# Designing a minibinder for a peptidyl-prolyl cis-trans isomerase

Target, a peptidyl-prolyl cis-trans isomerase or one domain of it: MRNAQKGDTVLIKFTCSFDDGSEITTTGEKEPLELTIGEGKLIDCFEQSLIGMSEGQQKTIHLRPEQVVGERRPELISELPLHVLPEQDEDLEVGSRVMVKDNNGNDVKATVTRLTDQNVTIDANHPLAGEALTFDVELIEFAYFLCK

Starting binder, 94 residues: SSKKFRKLTEEEIKIQAKKIAKLFDKNGVDLSADQIFEALSKIKENSPGLELAVDEDGTLKIPGFEVSLEKLENMPLEEFKKLYVIIWLFLPNQ

Computed backbone of the complex, before any changes:
């Protein structure tokens, strides 16, 4: 039985989701994706995971946050008095994006995660920090190519 | 009415990459328009399973995601996360 290796061209189907099951993207039901393993069409860790798969095999690949953009860093989350924020174009709400100054005076973009009458909690982590991804992959078939 | 999607030209992909780069920068993500252009080009080149298209109103269709290009400036965070992951999957040197 043929096992996929670097340099093979394969037809695959996949669905990518967050860990809560929310779907991000999918190849769809009708047409698989053509991929030559190792050519860098997709991120390396996904392509590497295809090595060893056989025709018709299904695989679930779980990427931890450190394999995506990293863990959330608690030191990038701050609670501030509401009045210290720069004046905003619109009323603040949870999910609003604000510009604040760090300890060095640099502008940093952050998301409002909690809001009270007196305080605001801002989060300067990468928007995807702490997110893990799940791929459900099927190797449909090997494509026919002439060897180089 | 039923909208017709067509494939983007290379020049249109460059324009969209610049708009997405501005959106990413606004949300604290530092990816250049050139990096985003390369990712979108990989999506275009690998249809049939991954479609990169636009309708007559400028709505961009990427795999699993449709967004009005005129409204990219104010994308909700959850939609932004999905768009980022889609681009990230096709970034070079990943």
């Amino acid at each position: 039985m043929r096992n996929a290796q670097k340099g093979d061209t394969v037809l695959i189907k996949f669905t990518c989701s967050f860990d809560d099951g929310s779907e991000i993207t999918t190849t769809g039901e009708k047409e698989p994706l053509e991929l030559t393993i190792g050519e860098g069409k997709l991120i390396d860790c996904f392509e590497q995971s295809l090595i060893g798969m056989s025709e018709g095999q299904q695989k679930t690949i779980h990427l931890r946050p450190e394999q995506v953009v990293g863990e959330r860093r608690p030191e990038l989350i701050s609670e501030l008095p509401l009045h210290v924020l720069p004046e905003q174009d619109e009323d603040l709400e949870v999910g609003s994006r604000v510009m604040v100054k760090d300890n060095n005076g640099n502008d940093v973009k952050a998301t409002v995660t909690r809001l009270t009458d007196q305080n605001v909690t801002i989060d300067a982590n990468h928007p995807l920090a702490g997110e893990a991804l799940t791929f459900d992959v099927e190797l449909i078939e090997f494509a026919y190519f002439l060897c180089k | 009415s039923s909208k017709k999607f067509r494939k983007l030209t290379e020049e249109e992909i460059k324009i969209q990459a610049k708009k997405i780069a501005k959106l990413f920068d606004k949300n604290g993500v530092d990816l250049s328009a050139d990096q985003i252009f390369e990712a979108l080009s990989k999506i275009k080149e690998n249809s049939p399973g991954l479609e990169l298209a636009v309708d007559e109103d400028g709505t961009l269709k990427i795999p699993g995601f449709e967004v009005s290009l005129e409204k990219l400036e104010n994308m909700p965070l959850e939609e932004f996360k999905k768009l980022y992951v889609i681009i990230w999957l096709f970034l070079p040197n990943q």

The site combines nonpolar target residues, including Ile43, Val68, Leu128, Leu133 and Phe135, with a polar stretch from Glu23 to Thr27. The binder meets it mainly through helix 4, with further contacts from helices 1 and 2 and the loops.

All structures and outcomes here are computed, with binding judged from predicted interfaces rather than measured. Each step applies several changes to the reference, the best binder so far, which stays in place until a variant outperforms it.

## Step 1: Gly64→Asn/Lys81→Ser/Ile86→Gln/Gln94→Ile

Binder Lys81 lies against target Phe18 and Leu128 and forms a salt bridge with Glu131. Gly64 grazes target Ile24 and Thr25, Ile86 contacts Thr25, and Gln94 contacts Ile43.

These changes leave the binder's predicted hold much looser. Asn64 hydrogen-bonds to the backbone of target Thr26 and Gln86 keeps Thr25, but Ser81 retains only Leu128 and Ile94 has no lasting partner. Binder Asp25 also loses target Lys109, so two broken salt bridges may contribute.

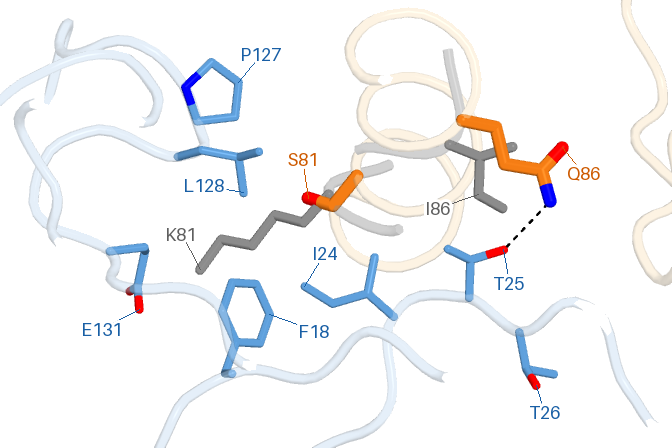
Lys81→Ser/Ile86→Gln near target Phe18, Thr25, Leu128 and Glu131, with old side chains gray, new ones orange and target residues blue. Dashes in these pictures mark polar contacts in a single prediction; some don't hold up in repeat predictions, and the text doesn't count them.

## Step 2: Asn27→Tyr/Lys81→Ile/Trp88→Ser

Binder Trp88, on helix 4, nestles among target Ile43, Leu63, Val68 and Leu133. Asn27 brushes target Arg97 and Pro127, and Lys81 pairs with Glu131.

This combination greatly weakens predicted affinity. Tyr27 rests on target Pro127 and Ile81 on Ile24 and Leu128, but the salt bridge is gone, Ser88 makes only glancing contacts and the binder shifts. Serine probably leaves the indole's nonpolar pocket unfilled.

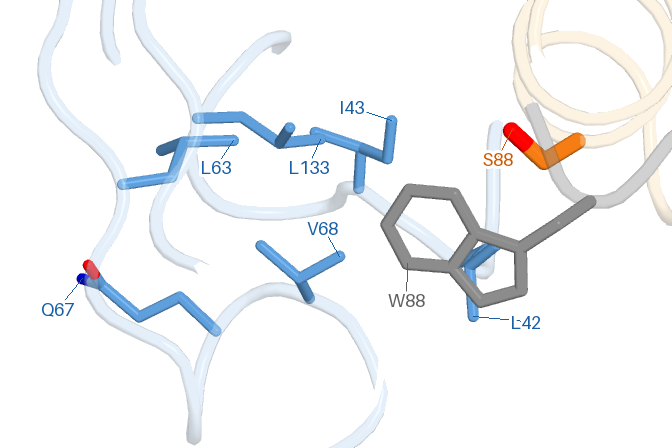
Trp88→Ser beside target Ile43, Leu63, Val68 and Leu133.

## Step 3: Asp25→Phe/Lys42→Arg/Lys81→Leu

Binder Asp25 and Lys81 form salt bridges with target Lys109 and Glu131, respectively. Lys42, on helix 2, bonds to the backbone of target Gly40 and lies along Lys41.

With these changes, the modelled complex forms less readily. Arg42 and Leu81 keep their predecessors' packing, but Phe25 finds no partner and the binder moves. Losing both charge pairs is a plausible cause.

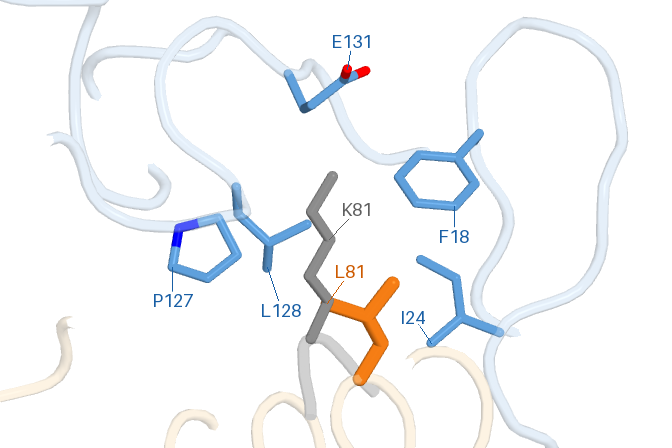
Lys81→Leu beside target Phe18, Leu128 and Glu131.

## Step 4: Asn27→His/Lys81→Val/Leu89→Met/Phe90→Trp

Binder Leu89 contacts target Ile43 and Phe135, with a backbone bond to Ile43. Phe90 covers target Lys41 and Leu42, Asn27 is marginal, and Lys81 pairs with Glu131.

Built into the reference, these changes sharply loosen predicted binding. His27 bonds to target Arg97, Met89 reaches Phe14 and Trp90 adds Leu33. However, Val81 cannot form the salt bridge, and binder Asn46 and Leu50 lose target Leu33, perhaps displaced by the larger ring.

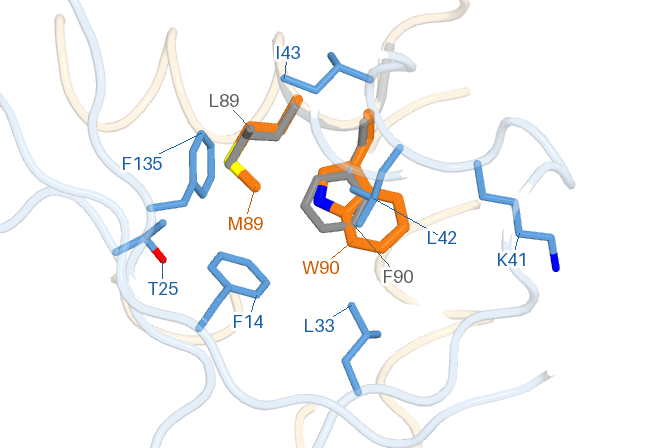
Leu89→Met/Phe90→Trp among target Phe14, Leu33, Leu42 and Phe135.

## Step 5: Glu51→Leu/Pro63→Leu/Leu89→Met

Binder Glu51, in a loop, has no steady partner. Pro63 makes a backbone hydrogen bond to target Thr25, and Leu89 sits against Ile43 and Phe135.

The predicted hold becomes tighter, and this variant is the new reference. Leu51 settles on target Glu31 and Leu33, Leu63 on Thr25, and Met89 on Phe14 and Phe135, keeping the backbone bond to Ile43. Binder Lys61 gains a salt bridge with target Glu31, while Asn46 loses its contacts. Added nonpolar coverage and less negative charge near target Glu31 may both help, though no change is isolated.

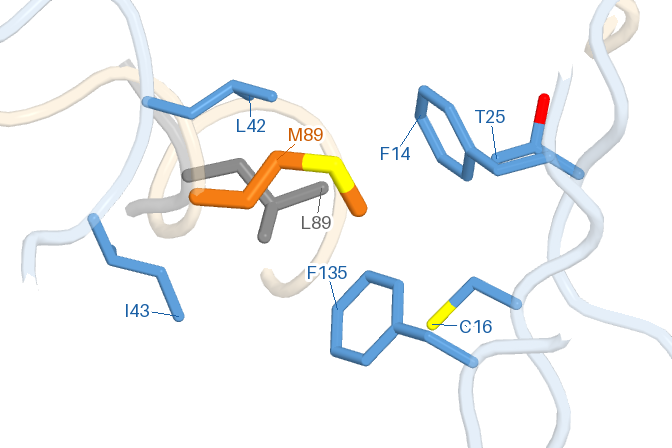
Leu89→Met beside target Phe14, Ile43 and Phe135.

## Step 6: Val29→Ile/Gly64→Ser/Ile86→Phe/Phe90→Leu

Binder Val29 contacts target His126 and Pro127, and the Gly64 backbone bonds to Thr25 and Thr26. Ile86 rests on target Ile24 and Thr25, and Phe90 on Leu33 and Leu42.

Predicted affinity weakens. Ser64 adds a bond to target Thr26, but Ile29 keeps only His126, and Phe86 and Leu90 merely skim the surface. The lost helix 4 packing likely outweighs the extra bond.

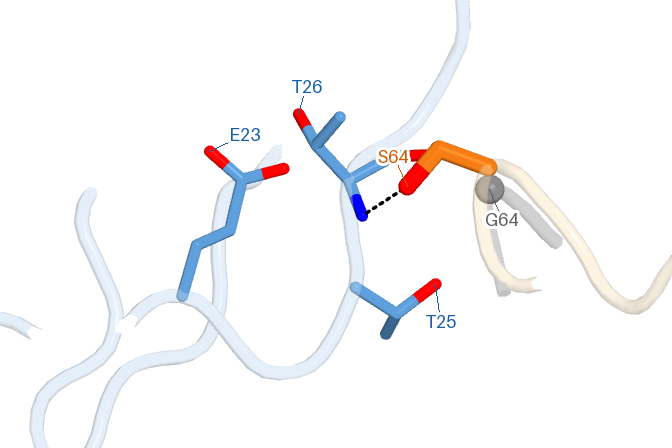
Gly64→Ser beside target Glu23, Thr25 and Thr26.

## Step 7: Val29→Ile/Glu45→Arg/Pro48→Arg

Binder Glu45 grazes target Lys41, and Pro48 grazes Leu11, Pro32 and Glu34. Val29 lies on target His126 and Pro127.

The complex is predicted to form about as readily as before. Arg48 contacts target Leu11, bonds to the Pro32 backbone and pairs with Glu34. Ile29 keeps both partners, Arg45 has none, and binder Trp88 loses target Leu63. The contacts do not clearly explain why the additions bring no gain.

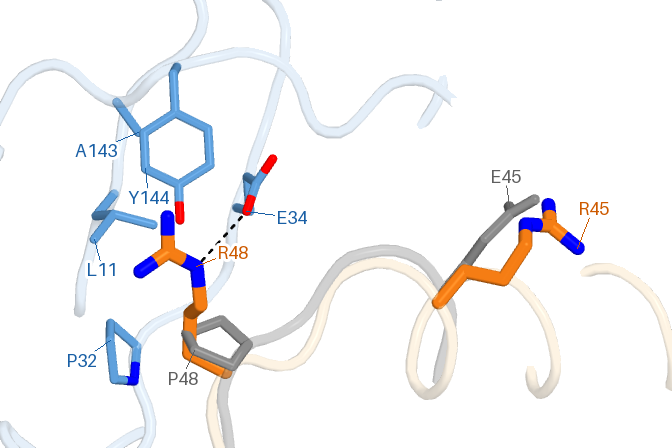
Pro48→Arg/Glu45→Arg with target Leu11, Pro32 and Glu34.

## Step 8: Leu50→Gln/Trp88→Leu/Met89→Asn

Binder Trp88 fills its nonpolar pocket, Met89 lies against target Phe14 and Phe135, and Leu50 brushes Glu31.

Introduced together, these changes loosen predicted binding. Gln50 stays peripheral and Leu88 makes only faint contacts. Asn89 keeps target Phe135 and the Ile43 backbone bond but loses Phe14. Both helix 4 replacements probably bury too little nonpolar surface.

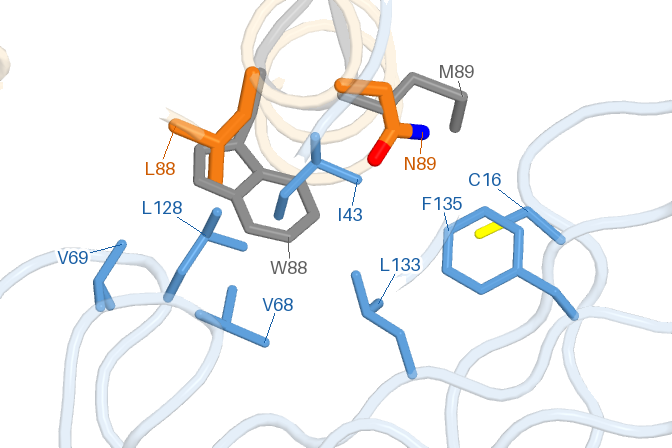
Met89→Asn/Trp88→Leu near target Ile43, Val68, Leu133 and Phe135.

## Step 9: Leu50→Lys/Leu51→Pro/Met89→Leu

Binder Leu50 brushes target Glu31, Leu51 covers Glu31 and Leu33, and Met89 contacts Phe14 and Phe135.

The predicted hold stays about as it is, so the reference stands. Lys50 gains a backbone bond to target Glu31 while Pro51 gives up its packing. Leu89 contacts target Phe14, Ile43 and Phe135, suggesting that leucine and methionine both suit this spot.

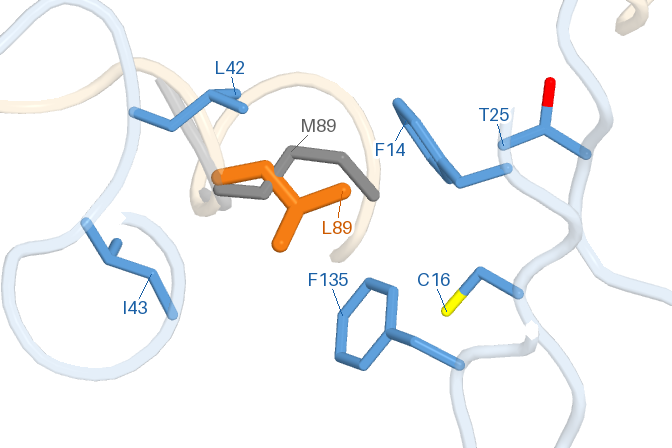
Met89→Leu beside target Phe14, Ile43 and Phe135.

## Step 10: Lys26→Trp/Leu50→Ala/Trp88→Val

Binder Lys26 grazes target Arg97 and Lys109, Leu50 grazes Glu31, and Trp88 spans the pocket from Ile43 to Leu133.

Predicted affinity falls steeply. Trp26 picks up target Met99 and Ala50 remains marginal, while Val88 scarcely reaches Ile43. Valine is nonpolar but appears far too short to replace the indole.

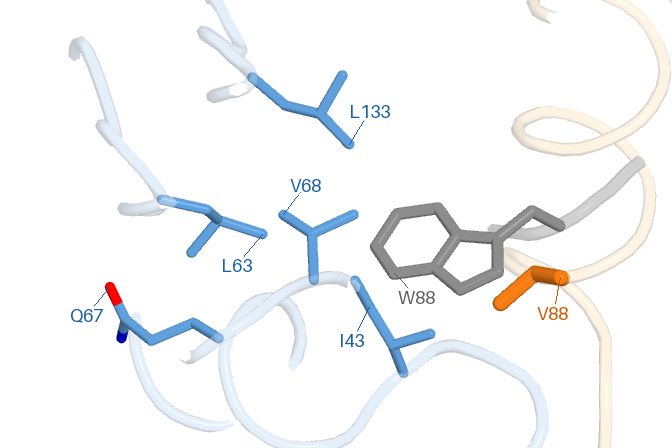
Trp88→Val beside target Ile43, Leu63, Val68 and Leu133.

## Step 11: Asn46→Ser/Leu50→Phe/Leu63→Phe

Binder Asn46 lightly touches target Glu34 and Lys41, Leu50 brushes Glu31, and Leu63 rests on Thr25.

The modelled complex forms about as readily, and the changes are not kept. Ser46 contacts target Leu33 and bonds to Glu34 and Lys41, Phe63 spreads across Phe14, Thr25, Thr27 and Leu33, and Phe50 stays peripheral. Why the added contacts yield no benefit is unclear.

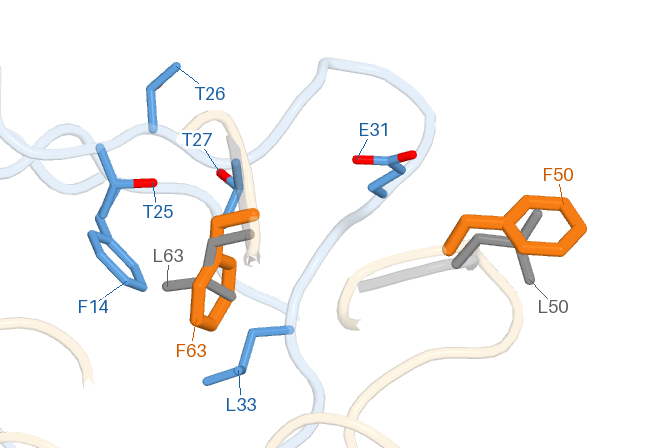
Leu63→Phe/Leu50→Phe near target Phe14, Thr25, Glu31 and Leu33.

## Step 12: Lys42→Arg/Asn46→Met/Gly64→Asn/Glu73→Lys

Binder Lys42 engages target Gly40 and Lys41, and Asn46 skims Glu34 and Lys41. Gly64 bonds to target Thr25 and Thr26 through its backbone, while Glu73 has no steady contact.

Added to the reference, these changes tighten predicted binding, and all are carried forward. Met46 lies across target Leu33, Leu35 and Lys41 and bonds to the Glu34 backbone. Asn64 hydrogen-bonds with target Glu23, Thr25 and Thr26. Arg42 keeps the old contacts and Lys73 makes none. Matching methionine to a nonpolar patch and an amide to the polar stretch may explain the gain, although Asn64 also appears in the much weaker step 1 variant.

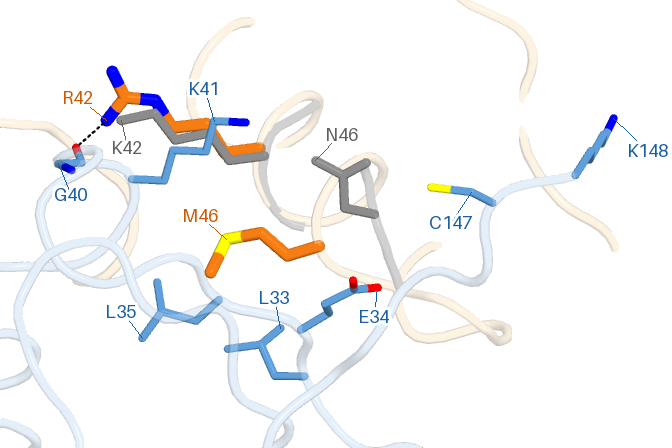
Asn46→Met/Lys42→Arg beside target Leu33, Leu35, Gly40 and Lys41.

## Step 13: Lys26→Gln/Trp88→Val/Met89→Tyr

Binder Lys26 grazes target Arg97, Trp88 occupies its pocket, and Met89 contacts Phe14 and Phe135.

The predicted hold is looser. Gln26 gains a backbone bond to target Lys109 and Tyr89 adds Leu42, Ile43 and Phe46, but Val88 hardly meets the target. Binder Arg42 also loses its bond to target Gly40. Extra bulk next door apparently cannot make up for the missing tryptophan.

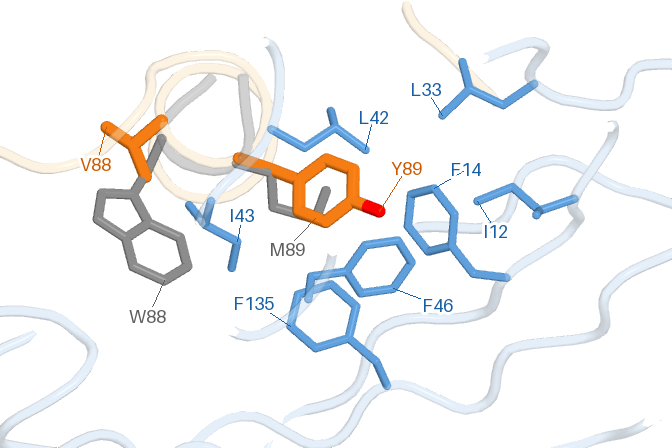
Met89→Tyr/Trp88→Val near target Phe14, Ile43, Phe46 and Phe135.

## Step 14: Val29→Ile/Leu50→Pro/Leu63→Ala/Trp88→Phe

Binder Val29 contacts target His126 and Pro127, the Leu50 backbone bonds to Glu31, and Leu63 covers Phe14 and Thr25. Trp88 fills its pocket.

This set weakens predicted affinity. Ile29 keeps its partners, but Pro50 loses the bond and Ala63 the packing. Phe88 holds target Ile43 and Val68 without reaching Leu63 or Leu133, so even an aromatic substitute seems undersized.

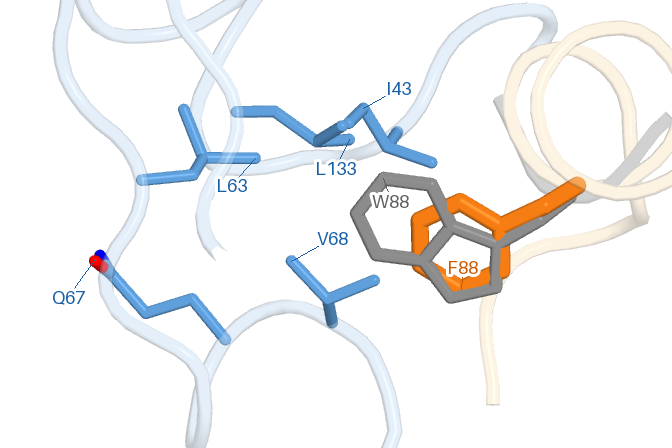
Trp88→Phe beside target Ile43, Leu63, Val68 and Leu133.

## Step 15: Arg42→Tyr/Glu45→Tyr/Tyr84→Phe/Trp88→Val

Binder Arg42 bonds to target Gly40, and Glu45 pairs with Lys41. Tyr84 lies on target Val69, His126 and Leu128 and hydrogen-bonds to His126, near the pocket holding binder Trp88.

The complex is predicted to form far less readily. Tyr42 and Tyr45 rest on target Lys41, Phe84 keeps its packing, and Val88 has no lasting contact. Three lost polar interactions probably compound the vacated pocket.

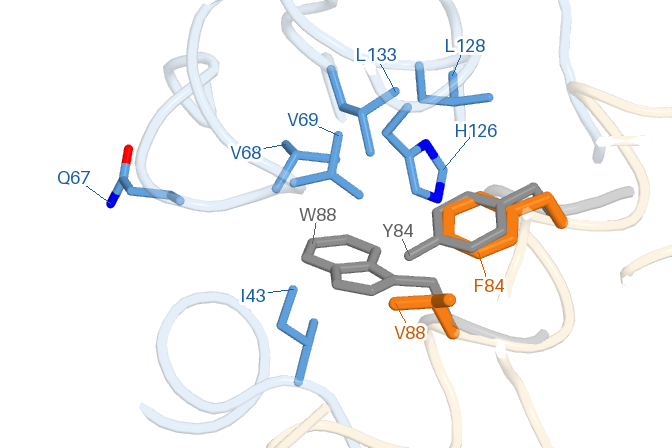
Tyr84→Phe/Trp88→Val near target Ile43, Val69, His126 and Leu128.

## Step 16: Leu50→His/Asn64→Tyr/Lys82→Leu

Binder Asn64 bonds to target Glu23, Thr25 and Thr26, and the Leu50 backbone to Glu31. Lys82 bonds to the backbone of target Glu23 and contacts Ile24.

Made in the reference, these changes loosen predicted binding. His50 keeps its bond, but Tyr64 only packs against target Thr26 and Thr27, and Leu82 against Phe18 and Ile24. Trading hydrogen bonds for bulk seems to suit this polar stretch poorly.

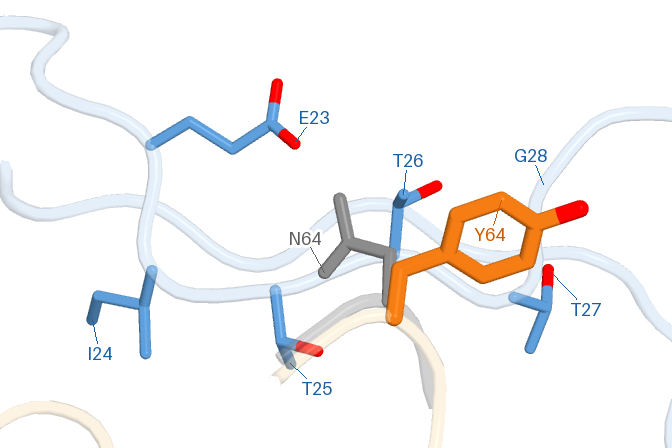
Asn64→Tyr beside target Glu23, Thr25, Thr26 and Thr27.

## The resulting design

The best design is the step 12 variant, which also carries the step 5 changes. Its interface is modelled with confidence, and it is predicted to bind better than the starting binder.

Final sequence: SSKKFRKLTEEEIKIQAKKIAKLFDKNGVDLSADQIFEALSRIKEMSPGLLLAVDEDGTLKILNFEVSLEKLKNMPLEEFKKLYVIIWMFLPNQ

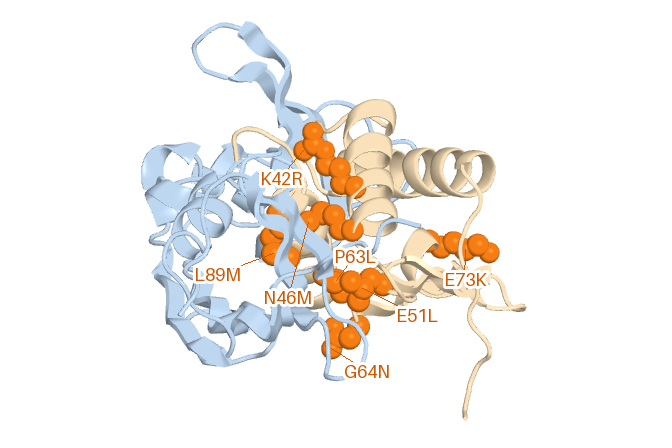
The final complex, with the target pale blue, the binder pale orange and side chains that differ from the start as orange spheres.

## What the target wants

The predictions favor a nonpolar core on binder helix 4. Trp88 fills the pocket formed by target Ile43, Leu63, Val68 and Leu133, and every variant replacing it fares worse, though always alongside other changes. Binder position 89 accepts methionine or leucine against target Phe14 and Phe135, with Tyr84, Val85, Ile86 and Phe90 completing the face.

Around that core, the models favor methionine at binder position 46, a sizeable nonpolar side chain at 63, and hydrogen bonding from Asn64 and Lys82 to the stretch beginning at target Glu23. They also favor keeping the salt bridges from binder Lys81 to target Glu131 and from binder Asp25 to target Lys109. Binder position 50 appears tolerant.

On these predictions, avoid shrinking binder Trp88, neutralizing those charge pairs, or replacing polar partners with hydrophobic bulk. More contacts alone do not guarantee better predicted binding.